# Interface substitutions in a minibinder against an HTH arsR-type domain-containing protein

The target was a bacterial HTH arsR-type domain-containing protein.

Target sequence: MTIDLELTPKQKRPAGERCCEPVVYPDVDREQAIRLAEVAKALGDPIRLQLVDVLRRHAGKVCVCELVPLFDVSQPTLSHHLKKLRDAGLVDSERRGLWAYYYVLPHALGELGAWLR

Starting binder sequence: SEIEEVKQALIRIIQFIIEKGRKRLPKDTLAFGKDVVKPFEENEPSREDLRAVAAVALIFVNRHPFLGEEVKRQVLDARRRL

A model of the two together, with the target as the first chain:
């Protein structure tokens, strides 16, 4: 059949159907997508998520010595997790006497939170 | 000095926690307890260092009730003196 007799006058789908609307371009540019992806990778571990949760709720800076006993893991294991969070820009540390003290950096969490809203 | 007295009190508290927890605490927790006071052998701790050790001791006693309320009171007393 070379002619489609099923061609009827254009009948629009009801308003609000999305099957015929074009997709939009991403709001997140590639540079921002890379940053958000690194933050998401850093948060993609239960211990690291809980570390950020503890740190973001604390008013000040937290001694690494207080974090270790919360998780029943070795200190090198916890330090590895903290390094991954620091490399992603989620936390930073400073030395105070014999210990490192950790705190949340607001920018990376804020950017992720804004994107998710 | 008062700082030296508090330091010695915290060392004894940590040693008590390790000994009483020897068969009940995870191996990594016991190892960390030993490591938390080890630097005092070669370094003089500041008040801030001692506050950090007191915070560790308090976390141990709060997470492990078998350690007893008396040791918790001693930790709080040591922290108050800092």
């Amino acid at each position: 059949m070379t002619i489609d007799l099923e061609l009827t006058p254009k009948q629009k789908r009801p308003a609000g159907e999305r099957c015929c609307e074009p997709v939009v371009y991403p709001d997140v540019d590639r540079e921002q997508a890379i940053r958000l992806a690194e933050v998401a990778k850093a948060l993609g571990d239960p211990i690291r998520l809980q570390l950020v949760d503890v740190l973001r709720r604390h008013a000040g800076k937290v001694c690494v010595c207080e974090l270790v006993p919360l998780f029943d893991v070795s200190q090198p294991t916890l330090s590895h997790h903290l390094k991954k969070l620091r490399d992603a820009g989620l936390v930073d540390s400073e030395r105070r006497g014999l210990w490192a003290y950790y705190y949340v950096l607001p920018h990376a969490l804020g950017e992720l939170g804004a994107w998710l809203r | 000095s008062e700082i030296e007295e508090v330091k010695q009190a915290l060392i004894r508290i940590i040693q008590f926690i390790i000994e009483k927890g020897r068969k009940r605490l995870p191996k990594d927790t016991l190892a960390f307890g030993k490591d938390v006071v080890k630097p005092f052998e070669e370094n003089e701790p500041s008040r801030e260092d001692l506050r950090a050790v007191a915070a560790v001791a308090l976390i141990f006693v709060n997470r492990h009730p078998f350690l007893g309320e008396e040791v918790k009171r001693q930790v709080l007393d040591a922290r108050r003196r800092l």

All structures and binding outcomes described here were predicted by computation rather than measured.

## 1. D49I and A55N

The first variant carried D49I and A55N in binder helix 3. D49 had rested against target L98 and hydrogen-bonded to its backbone, while A55 had contacted target E66. When the pair was tried, predicted binding dropped sharply, and the starting sequence remained the working design.

No reliable complex was obtained. Isoleucine cannot form the aspartate's side-chain hydrogen bond, and asparagine needs more room than alanine, so either substitution may have been responsible.

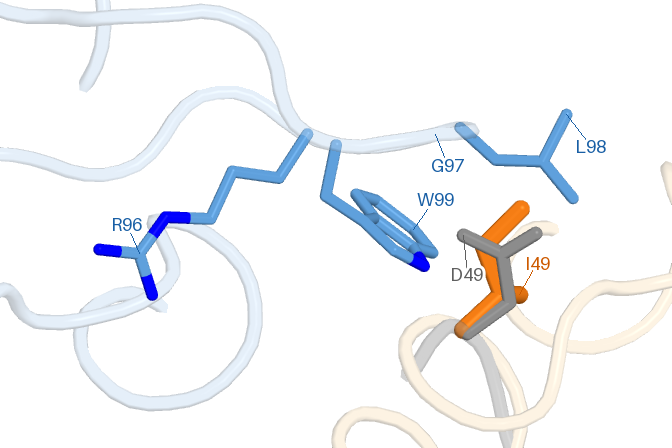
D49I, overlaid on the earlier design's pose near target R96, G97, L98 and W99, with the old side chain gray, the new one orange and target residues blue. Only one of the repeated predictions is pictured each time, with dashes for its possible hydrogen bonds; the text follows the consensus of the predictions, so the two can differ.

## 2. F32M and R63G

F32M replaced a helix 2 ring that lay against target C65, V68, P69 and Q75. R63G removed a helix 3 side chain that hydrogen-bonded to the target's P69 backbone and formed a salt bridge with its D72. The combination impaired modelled binding and was set aside.

The binder could not be placed with confidence. Loss of the broad aromatic surface, the polar contacts or both could account for this.

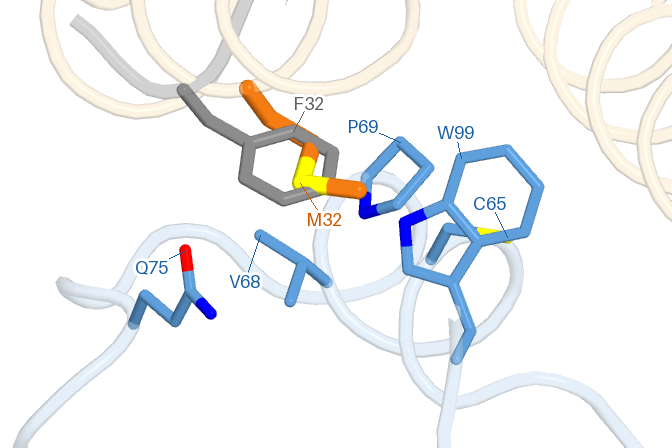
F32M beside target C65, V68, P69, Q75 and W99.

## 3. P39K

P39K altered a helix 2 proline that only grazed target L98. Predicted affinity held, and the working design was unchanged.

The lysine lay against target W99, and binder D49 gained a hydrogen bond to target Y101. Packing around target C65, E66 and P69 was partly lost and partly redistributed, so gains and losses may have cancelled.

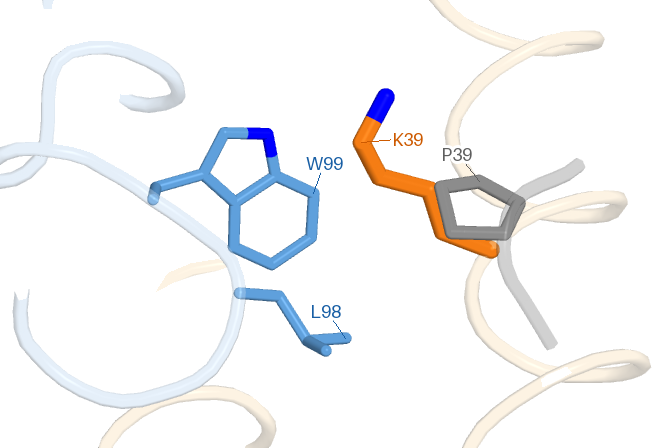
P39K beside target L98 and W99.

## 4. V56L

V56L lengthened a helix 3 side chain that contacted target C65. Applied to the working design, it yielded a far looser predicted binder and was discarded.

No dependable pose emerged to explain the loss. Since leucine is also nonpolar, the result suggested that shape mattered here as well as hydrophobicity.

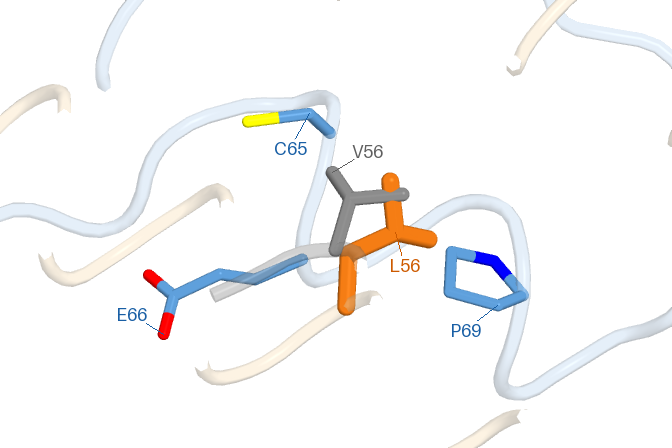
V56L beside target C65, E66 and P69.

## 5. F60V and R63W

F60V and R63W were combined in helix 3. F60 had touched target P69, while R63 had linked to that residue's backbone and to target D72. With both in place, binding dropped in the model, and neither was kept.

The binding geometry was uncertain. Tryptophan lacks arginine's charge and flexible reach, a plausible cause, although its effect could not be separated from that of F60V.

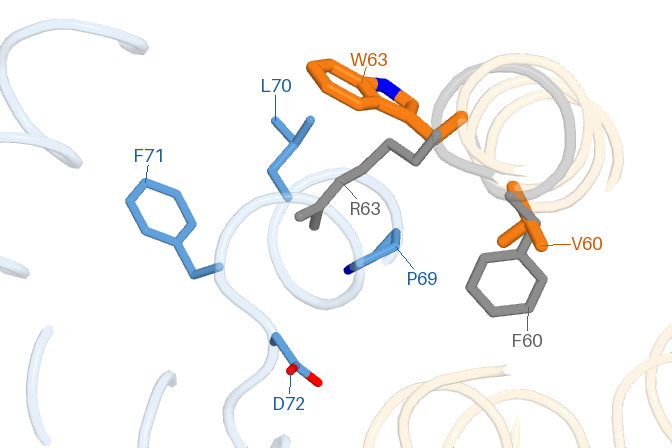
R63W and F60V beside target P69, L70, F71 and D72.

## 6. F40L and V56F

F40L removed a helix 2 ring that contacted target L98, and V56F replaced the valine lying against target C65. The pair greatly improved predicted binding and became the working design.

F56 reached both C65 and P69 of the target, whereas L40 only brushed its L98 and W99. Target W99 gained packing from binder P39 and a backbone hydrogen bond with binder D49, while binder F32 and E48 lost contact with target P69 and Y101, respectively. A flat ring at position 56 may have fitted this nonpolar patch better than valine or leucine, but neither substitution was tested alone.

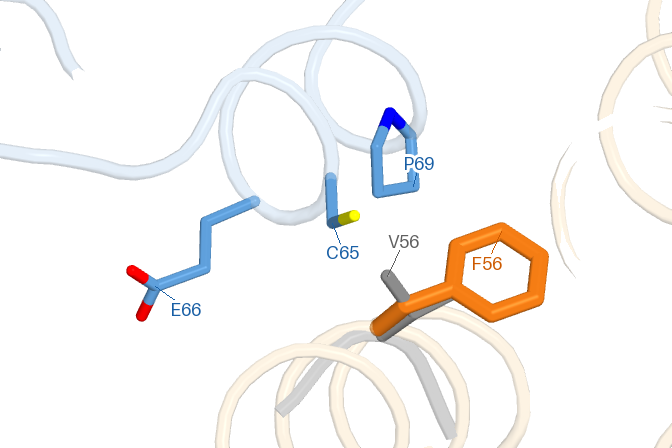
V56F beside target C65, E66 and P69.

## 7. F56Y and I59M

F56Y added a hydroxyl to the ring on target C65 and P69, and I59M replaced a helix 3 residue touching target E66, P69 and L70. After these substitutions, computed affinity held, and they were not adopted.

Y56 kept both contacts, while M59 retained target E66 and L70 but lost P69. Preserving an aromatic ring with an aliphatic neighbour was apparently sufficient.

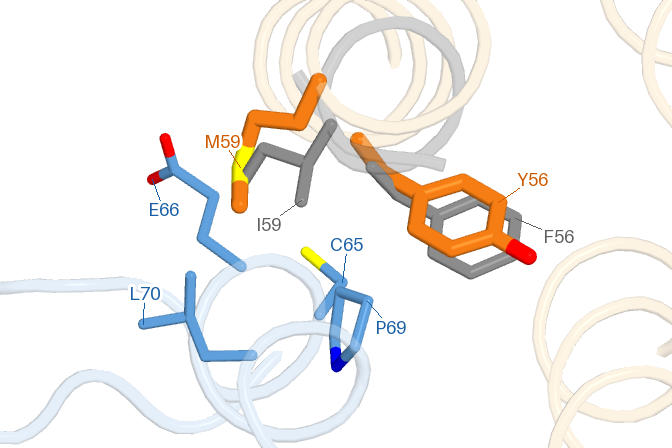
I59M and F56Y beside target C65, E66, P69 and L70.

## 8. F32V and D49G

F32V shortened the residue contacting target C65, V68 and Q75. D49G replaced the aspartate that lay against target L98 and hydrogen-bonded to both L98 and W99. Together they yielded a much weaker binder in the prediction, and the working design stood.

No trustworthy pose was found. Two separate contact regions were probably weakened at once, and glycine may also have destabilized helix 3.

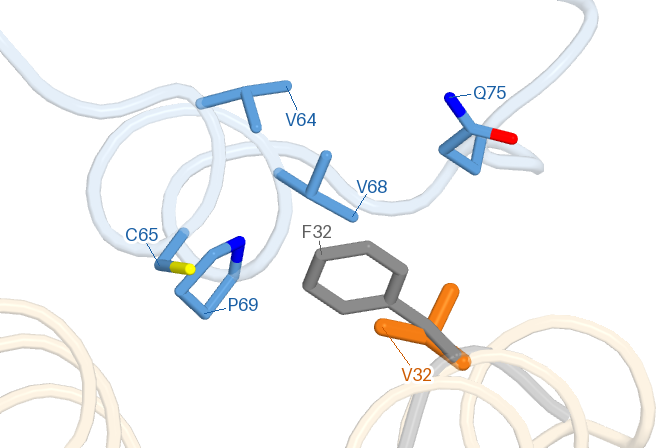
F32V, overlaid on the earlier design's pose, beside target V64, C65, V68, P69 and Q75.

## 9. P45A and D49N

P45A changed a loop residue in marginal contact with target L98, and D49N neutralized the aspartate bonded to target L98 and W99. When these were tried, modelled binding held steady, and they were not carried forward.

A45 remained peripheral. N49 hydrogen-bonded to target Y101 and the backbone of target R96 and L98. Several nearby packing contacts appeared, although binder F56 lost target C65. Hydrogen bonding therefore seemed more important than negative charge at position 49.

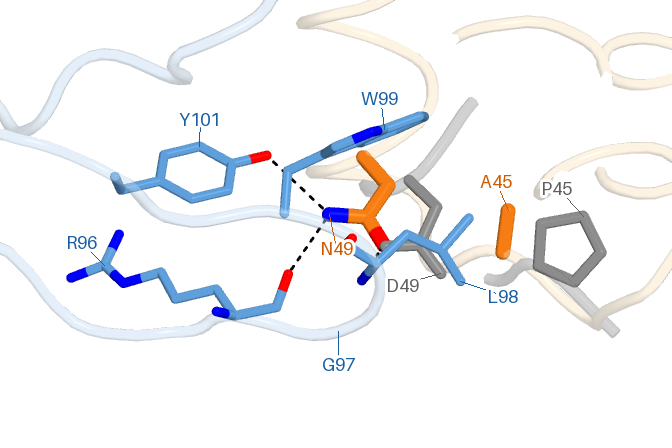
D49N and P45A beside target R96, G97, L98, W99 and Y101.

## 10. F60T

F60T placed a small polar residue in helix 3, where the phenylalanine now only skimmed target P69. It improved predicted binding and entered the working design.

T60 likewise made little contact. Elsewhere, binder D28 gained packing with target V73 and a hydrogen bond to the target's S74 backbone, binder F32 reached target V64, and binder P39 left target W99. Removing an underused ring may have let the binder settle differently, though contacts at position 60 itself did not explain the gain.

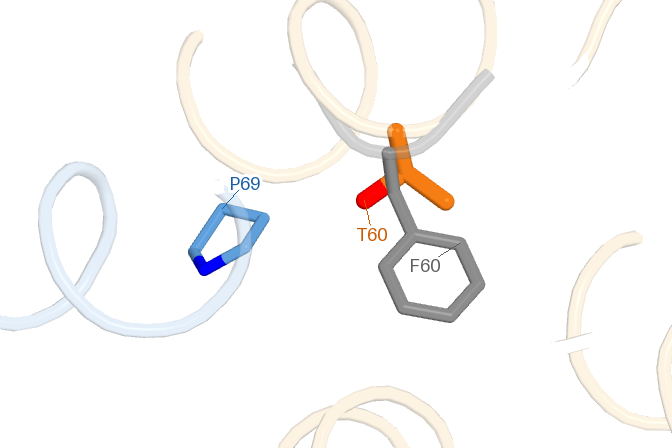
F60T beside target P69.

## 11. D28R

D28R reversed the charge of the helix 2 residue that touched target V73 and S74 and hydrogen-bonded to the latter's backbone. As a result, expected affinity decreased, and the variant was dropped.

The arginine contacted target D72, V73 and S74, but lost the hydrogen bond and formed no salt bridge. Its bulk may have been hard to accommodate against this target loop.

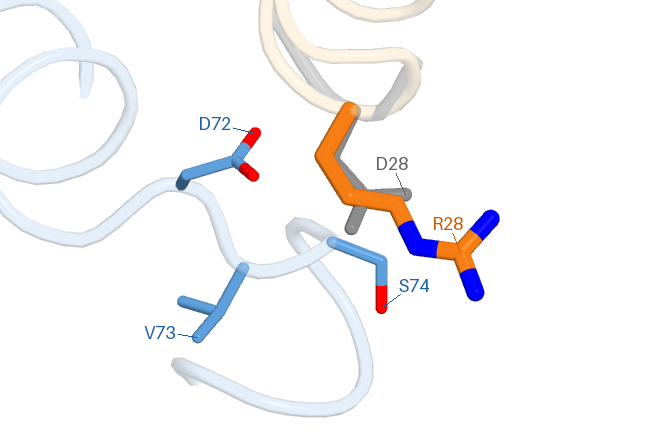
D28R beside target D72, V73 and S74.

## 12. D28G

D28G removed the same aspartate side chain from its place against target V73 and S74. This yielded a tighter predicted binder, which became the working design.

G28 made only glancing contact with target V68, V73 and S74, so no new interaction accounted for the improvement. The hydrogen bond was evidently dispensable. Taken with D28R, the result suggested that leaving room here, or avoiding a partly buried charge, was worth more.

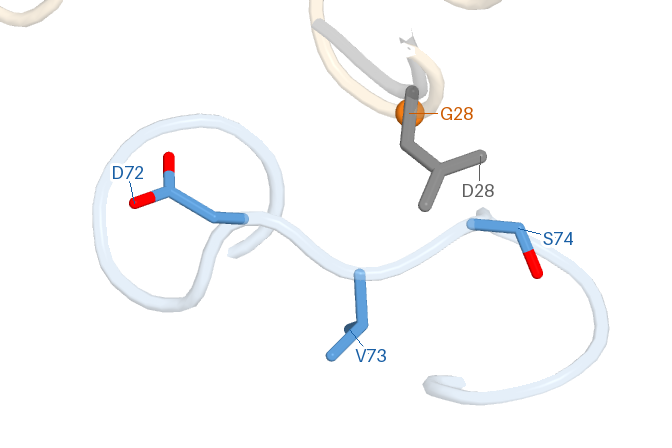
D28G beside target D72, V73 and S74.

## 13. R63K

R63K exchanged one basic residue for another. The arginine had hydrogen-bonded to the backbone of target P69 and L70 and paired with target D72. With lysine, binding held steady according to the model, and arginine was retained.

K63 kept both hydrogen bonds without the salt bridge, suggesting that the backbone contacts were the more important part of this interaction.

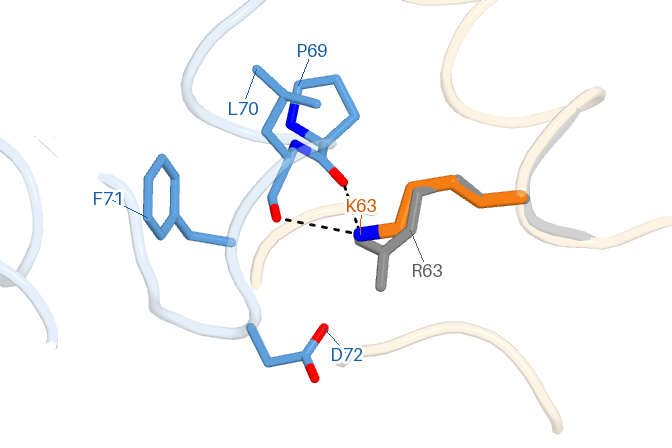
R63K beside target P69, L70, F71 and D72.

## 14. I59F

I59F introduced a ring where isoleucine had met target E66, P69 and L70. The substitution impaired computed binding and was not kept.

F59 still touched target E66 and P69 but lost L70. A rigid ring probably followed this helical surface less well than isoleucine or methionine, both of which reached L70.

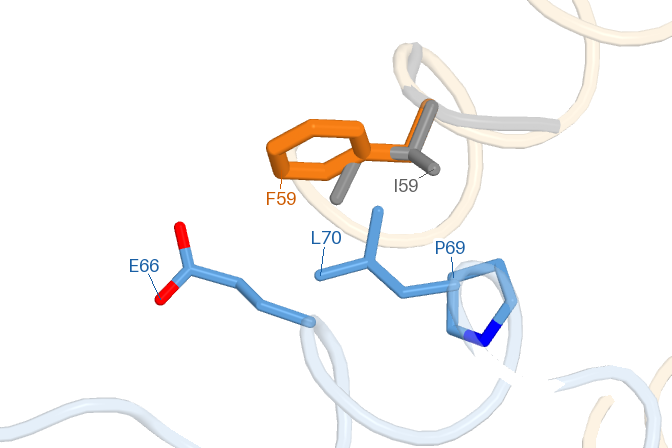
I59F beside target E66, P69 and L70.

## 15. V36L

V36L enlarged the helix 2 residue resting on target W99. Predicted affinity was essentially unaltered, and the working design kept valine.

Leucine made the same contact, so this site appeared to tolerate an exchange that position 56 had not.

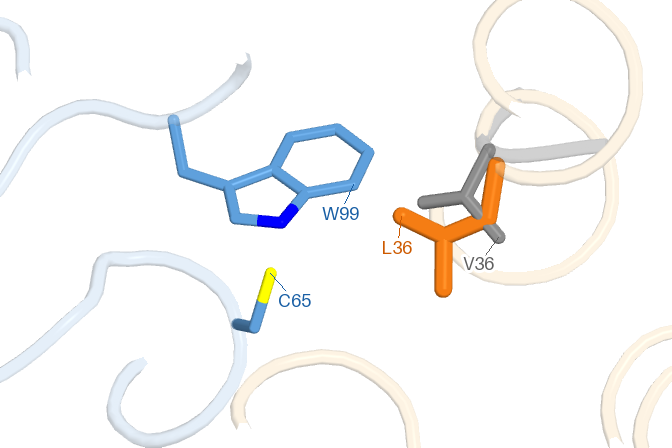
V36L beside target C65 and W99.

## 16. I59Y

I59Y put tyrosine in place of the isoleucine spanning target E66, P69 and L70. Applied to the working design, it yielded a looser modelled binder and was rejected.

Y59 hydrogen-bonded to target E66 and lay against E66 and P69, but, like phenylalanine, lost target L70. The added bond apparently did not compensate for the ring's poorer fit.

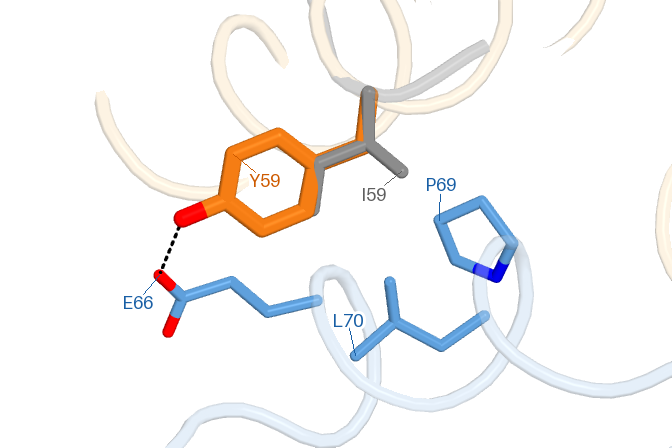
I59Y beside target E66, P69 and L70.

## 17. P26L and R63Q

P26L changed a loop proline touching target D72. R63Q replaced the arginine that engaged both that aspartate and the backbone of target P69 and L70. When the two were tried, predicted binding fell, and neither was retained.

L26 maintained its contact, whereas Q63 kept only the hydrogen bond to target P69. The shorter, neutral glutamine was the likelier cause, although a contribution from P26L could not be excluded.

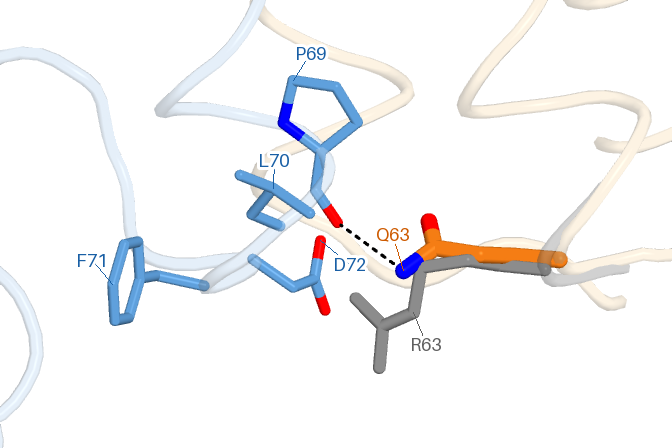
R63Q beside target P69, L70, F71 and D72.

## 18. T29I

T29I altered a helix 2 threonine at the fringe of target V68, P69 and D72. It did not appreciably move predicted binding, and the working design stayed as it was.

I29 settled against target P69, but this extra contact seemed to add little.

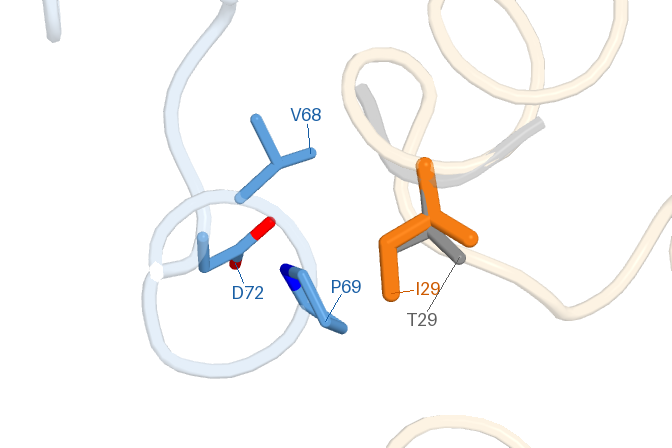
T29I beside target V68, P69 and D72.

## Final design and preferences of the target

The best design carried D28G, F40L, V56F and F60T. Its interface was modelled with confidence, and its predicted binding was far better than that of the starting sequence.

Final binder sequence: SEIEEVKQALIRIIQFIIEKGRKRLPKGTLAFGKDVVKPLEENEPSREDLRAVAAFALITVNRHPFLGEEVKRQVLDARRRL

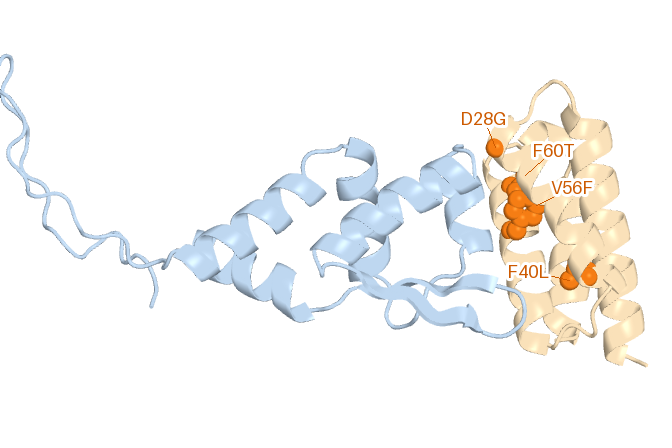
The final complex, with the target pale blue, the binder pale orange and side chains that differ from the start shown as orange spheres.

The predictions favored a nonpolar centre against target residues V64 to L70, built from aromatic rings at binder positions 32 and 56 and an aliphatic side chain at 59. Support for the rings came from their contacts and from paired substitutions, so their individual contributions remained uncertain. Binder A52 and A55 supplied small contacts alongside them, while binder V36 and V53 met target W99, with leucine also tolerated at 36.

Around this centre, the predictions favored hydrogen bonds to the target backbone: aspartate or asparagine at binder position 49 for target L98, and arginine or lysine at 63 for target P69 and L70. Binder E48 formed a salt bridge with target R96 but was never varied. At the margins, glycine at 28 and threonine at 60 were preferred to the larger starting residues.

The substitutions to avoid, on these predictions, were arginine at 28, leucine at 56, and phenylalanine or tyrosine at 59. Pairs that removed the ring at 32, the polar side chain at 49 or the basic side chain at 63 were also consistently disfavored.